Substitutions in a minibinder against an actinomycete HNH endonuclease

The target was an HNH endonuclease from Actinomycetes. Its site combined arginine-bearing helices, glycine-rich loops and a strand presenting a tryptophan.

Target sequence: MVWCGWRCVEYVDDGVRNWHGAVRNPRIRRRFWARCVPDLGSGCVVWTGAISGRGHGRFWVGQGWVVIAHRYAWALTHDQIPPAMIAHRCDNPICQNPDHLVASSPRENAMDWVHRRDTIGSPLRDVRGAHGRAIAIRQAVREGRDLTAVLAEGISDADRRQIPLW

Starting minibinder, 70 residues: MSKDSLYYLTEDERYDLVDDIDDLYWRFKVKGDKKTAKELAKLIKEVMSAPLKSALPYFRSRIEEFRRRR

The binder met this site mainly through its second helix. All structures and outcomes here were computed, and none was checked by experiment. Each round was built on and compared with the parent sequence, meaning the best design up to that point.

Round 1 tried W26K, and the variant was predicted to associate far less readily than the parent sequence. On helix 2, the tryptophan had rested against target S52, G53 and R58, whereas lysine gave no reliable binding pose. A broad ring probably suited that small-residue loop better than a flexible, positive side chain beside an arginine.

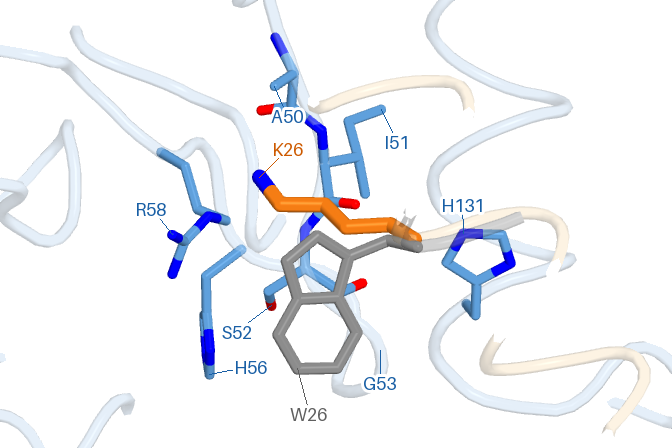
W26K overlaid on the earlier pose near target S52, G53 and R58, with the old side chain gray, the new one orange and target residues blue. Only one of the repeated predictions is pictured each time, with dashes for its possible hydrogen bonds; the text counts only contacts that most of the models share.

In round 2, the computed effect of D23P on binding was strongly negative. The aspartate had touched target A50, hydrogen-bonded to the I51 backbone and formed a salt bridge with R138. With proline, no convincing complex emerged. Proline cannot make those polar interactions and may also have distorted helix 2.

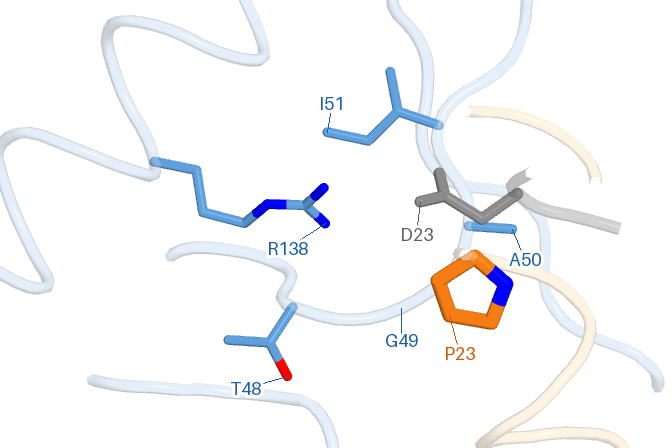
D23P with target A50, I51 and R138.

Here's what P51K did in round 3: it raised predicted affinity, and the variant became the parent sequence. This binder loop position had no lasting contact with the target before or after, so its contacts did not explain the gain.

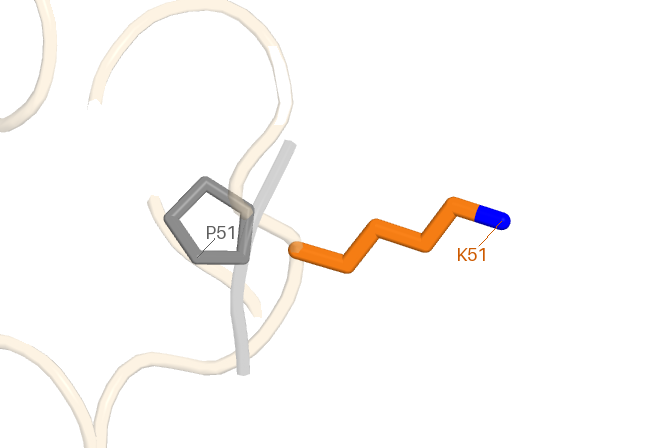
P51K, with no target residue near enough to draw.

Modeling of round 4 suggested that, upon D12E/D22Q, the binder lost a great deal of affinity. Binder D12 had only grazed target R27 and R31. Binder D22, further along helix 2, had sat against target A50, R58 and W60, pairing with the arginine and hydrogen-bonding to the tryptophan. The variant could not be placed reliably. Losing that charge pair was a plausible cause, but the two substitutions were not separated here.

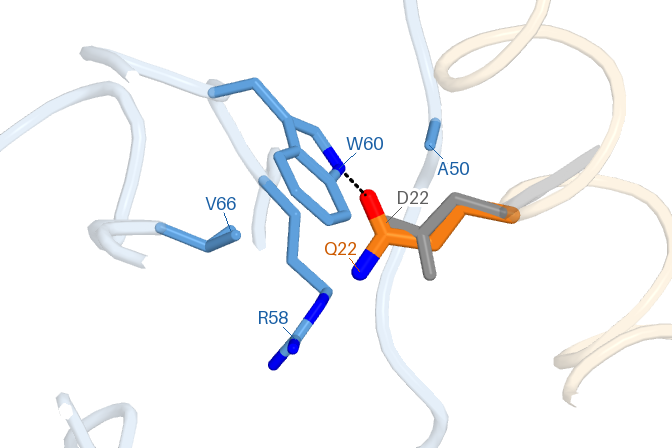
D22Q among target A50, R58 and W60.

The round 5 variant, D12Q/D23E, was expected to associate much less readily than the parent sequence. No dependable pose remained to replace D12's light touch or D23's links to target A50, I51 and R138. Glutamate's extra length may have spoiled the backbone hydrogen bond, though removing the charge at binder position 12 could also have mattered.

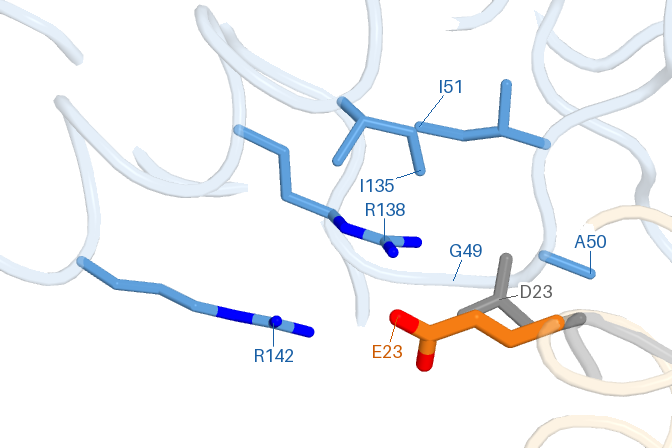
D23E overlaid on the earlier pose beside target A50, I51 and R138.

For W26R/I44Y in round 6, the computed outcome was sharply negative for binding. Previously, W26 had covered target S52, G53 and R58, while I44 on helix 3 leaned on target W60. The binder now docked differently, with its new arginine against the like-charged target R7. Its tyrosine contacted target Y11 and V66 and hydrogen-bonded to the G64 backbone. These contacts apparently did not make up for the original arrangement.

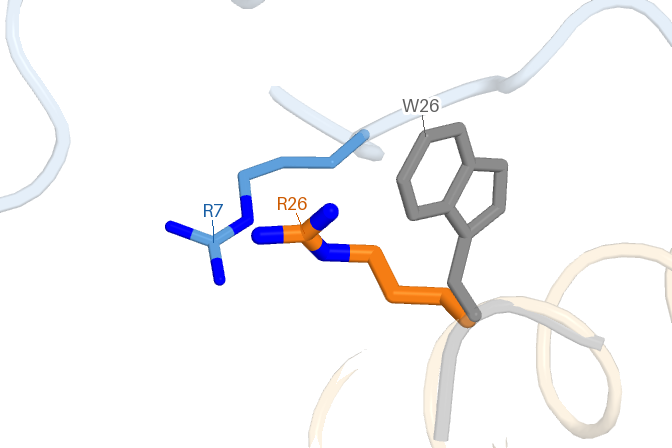
W26R near target R7, with the old binder overlaid on the new pose.

Round 7 brought R27H/S49A, which raised predicted affinity and joined P51K in the parent sequence. Binder R27, on helix 2, had sat close to target R138, positive against positive, while the histidine just brushed target H131. Binder position 49, on helix 3, made no steady contact either way. Relief of repulsion was the likeliest explanation, but alanine also favors helices, and neither substitution was tested alone.

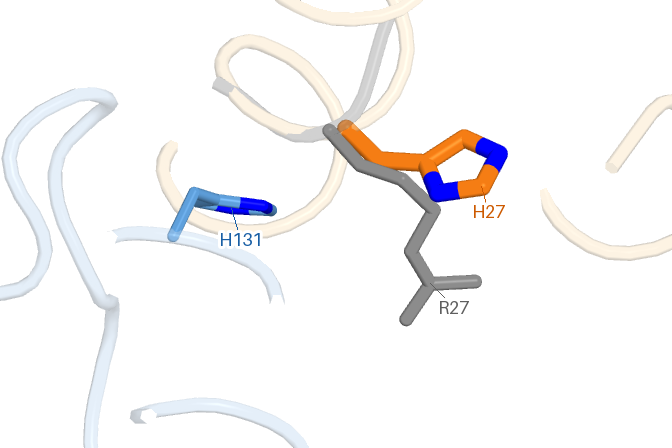
R27H next to target H131.

In round 8, modeling suggested that D12E cost the binder affinity. In the updated parent sequence, D12 formed salt bridges with target R30 and R31, but glutamate only skimmed target R27 and R31. Since the charge was unchanged, the shorter side chain seemed to position it better.

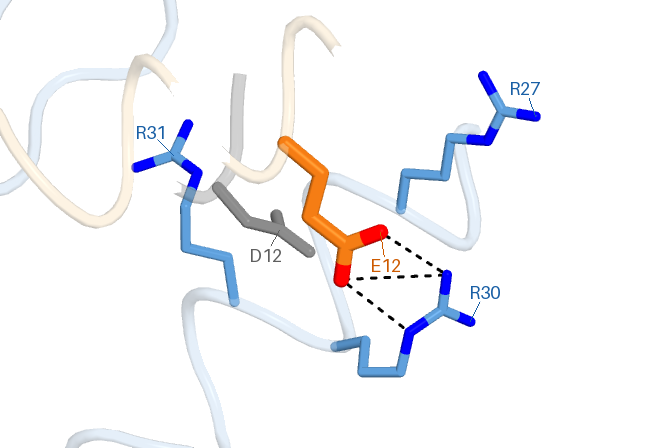
D12E with target R27, R30 and R31.

With S2K/L9M in round 9, the binder was predicted to associate about as readily as the parent sequence. Neither position, in helix 1 and the following loop, engaged the target consistently before or after. The pair was not kept.

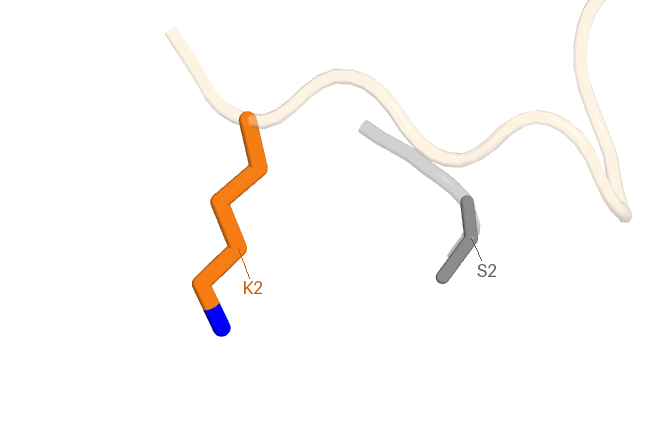
S2K, with the old binder overlaid on the new pose and no target residue in drawing range.

Round 10 compared V18L/V30T with the parent sequence, and the computed result was strongly negative. Both helix 2 positions kept their partners, target W60 and H131 respectively, but binder D23 lost its hydrogen bond to the target I51 backbone. The bulkier leucine may have nudged the helix, or the polar threonine may have fitted poorly. Unchanged partners at the substituted positions did not guarantee an unchanged interface.

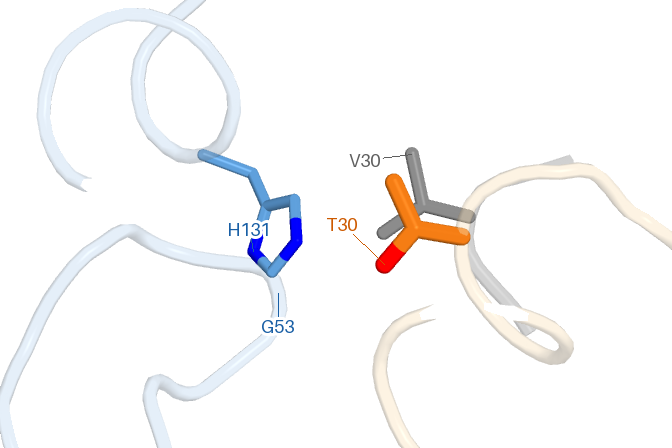
V30T near target G53 and H131.

As for V30A in round 11, it lowered predicted affinity. Alanine still touched target H131, and binder Y15 even gained a hydrogen bond to the target G64 backbone. Valine's larger nonpolar surface presumably covered the histidine better.

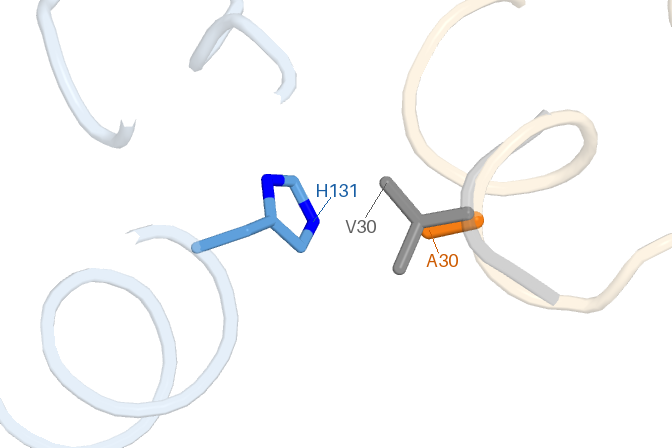
V30A beside target H131, with the old binder overlaid on the new pose.

Upon Y15H in round 12, the modeled binder lost much of its affinity. The helix 2 tyrosine had nestled against target R31, W60 and G62 and hydrogen-bonded to the Q63 backbone. Histidine retained only target R31 and W60, probably because it was too short to reach the rest. A new contact between binder M48 and target Q63 did not appear to compensate.

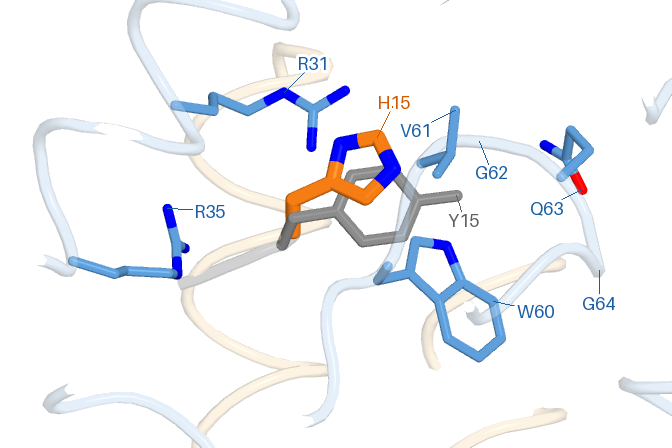
Y15H among target R31, W60, G62 and Q63.

The D19V variant of round 13 was predicted to associate far less readily than the parent sequence. The aspartate had reached from helix 2 to lie against target R35 in a salt bridge, and valine left no trustworthy pose. Binder D16 had also paired with that arginine but seemingly could not hold it alone, and valine's weak helix preference may have added to the loss.

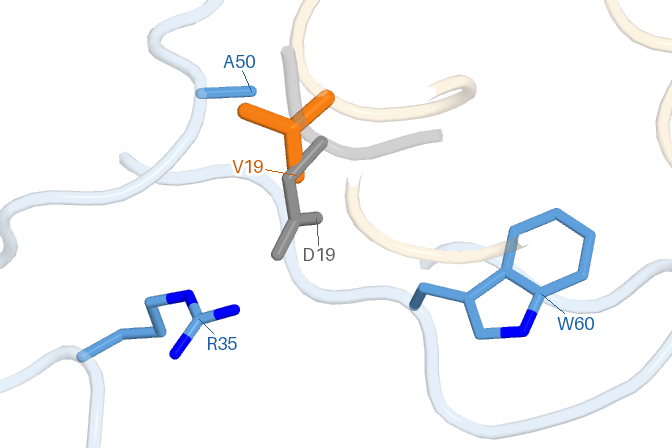
D19V with target R35, A50 and W60.

In round 14, D22Y/W26H was computed to be heavily unfavorable for binding. D22 had engaged target A50, R58 and W60, and W26 had spanned target I51, S52, G53 and R58. The variant found no credible docking. Both substitutions altered partners of target R58, one removing a charge and the other shrinking a ring, so either could have been responsible.

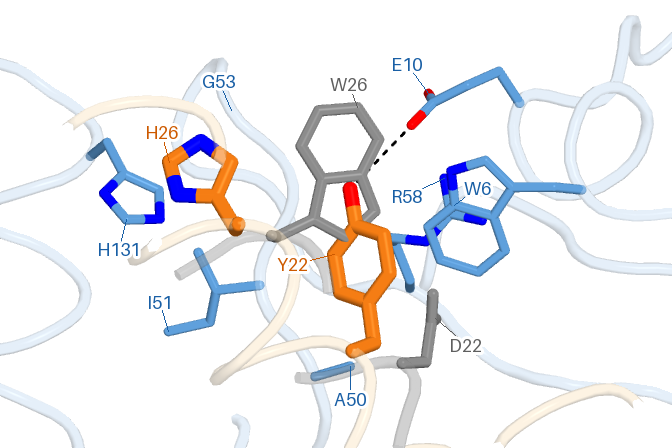
D22Y/W26H with target residues including A50, I51, G53 and R58.

What W26V/I44M did in round 15 was lower predicted affinity steeply. The parent sequence had W26 across target I51 to G53 and R58, and I44 against target W3 and W60, while the variant's placement was uncertain. Valine was probably too small to replace the ring, in line with the other losses of W26, although methionine's share was unknown.

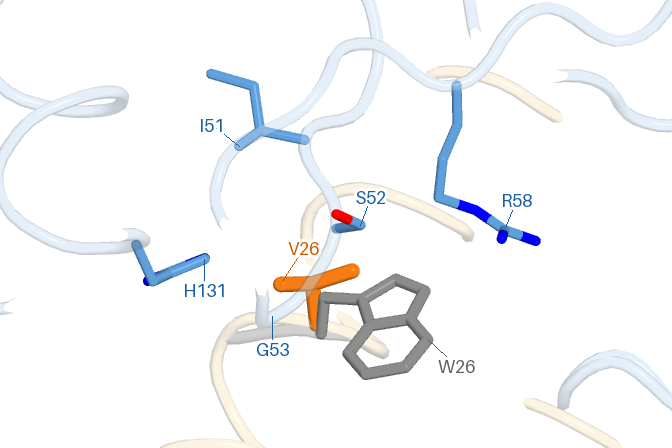
W26V overlaid on the earlier pose near target I51, S52, G53 and R58.

Modeling of round 16 suggested that, upon K3L, the binder retained roughly the same affinity. Neither side chain at this helix 1 position held a contact with the target, and the parent sequence stayed as it was.

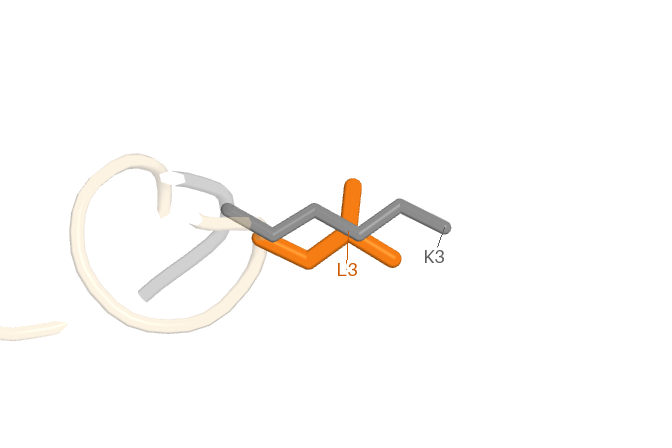
K3L, with no target residue close enough to show.

The best design overall was the round 7 variant, carrying R27H/S49A/P51K. It was predicted to bind far better than the starting design, with a confidently modeled interface.

Final sequence: MSKDSLYYLTEDERYDLVDDIDDLYWHFKVKGDKKTAKELAKLIKEVMAAKLKSALPYFRSRIEEFRRRR

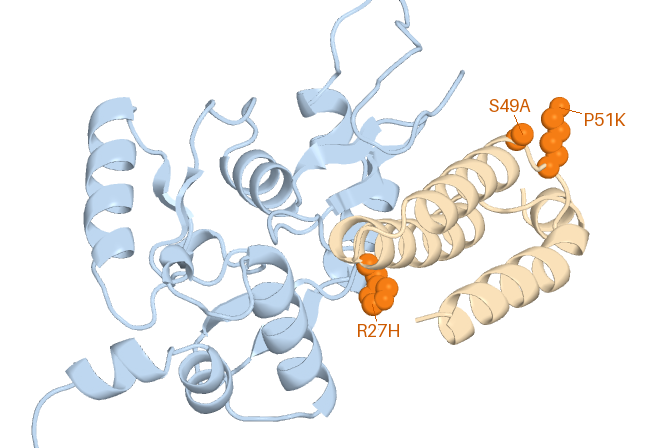
The final complex, with the target pale blue, the binder pale orange and the R27H/S49A/P51K side chains as orange spheres.

Against this target, the predictions favored an acidic helix facing the arginines. Binder D12 paired with target R30 and R31, binder D16 and D19 with target R35, binder D22 with target R58, and binder D23 with target R138 and the I51 backbone. Single substitutions supported aspartate at 12, 19 and 23, with even glutamate falling short at 12. D22 was changed only in pairs, and D16 was never tested.

Between those charges, the predictions favored large aromatics at binder positions 15 and 26, with tyrosine reaching the target Q63 backbone and tryptophan lying over the loop around target G53. They also preferred valine at 30 against target H131. Binder V18 and I44 supplied aliphatic contact with target W60, though the evidence for keeping them came only from paired substitutions. The things to avoid appeared to be positive charge near the target's arginines, as at binder positions 26 and 27, proline in the binding helix, and smaller replacements for the aromatics.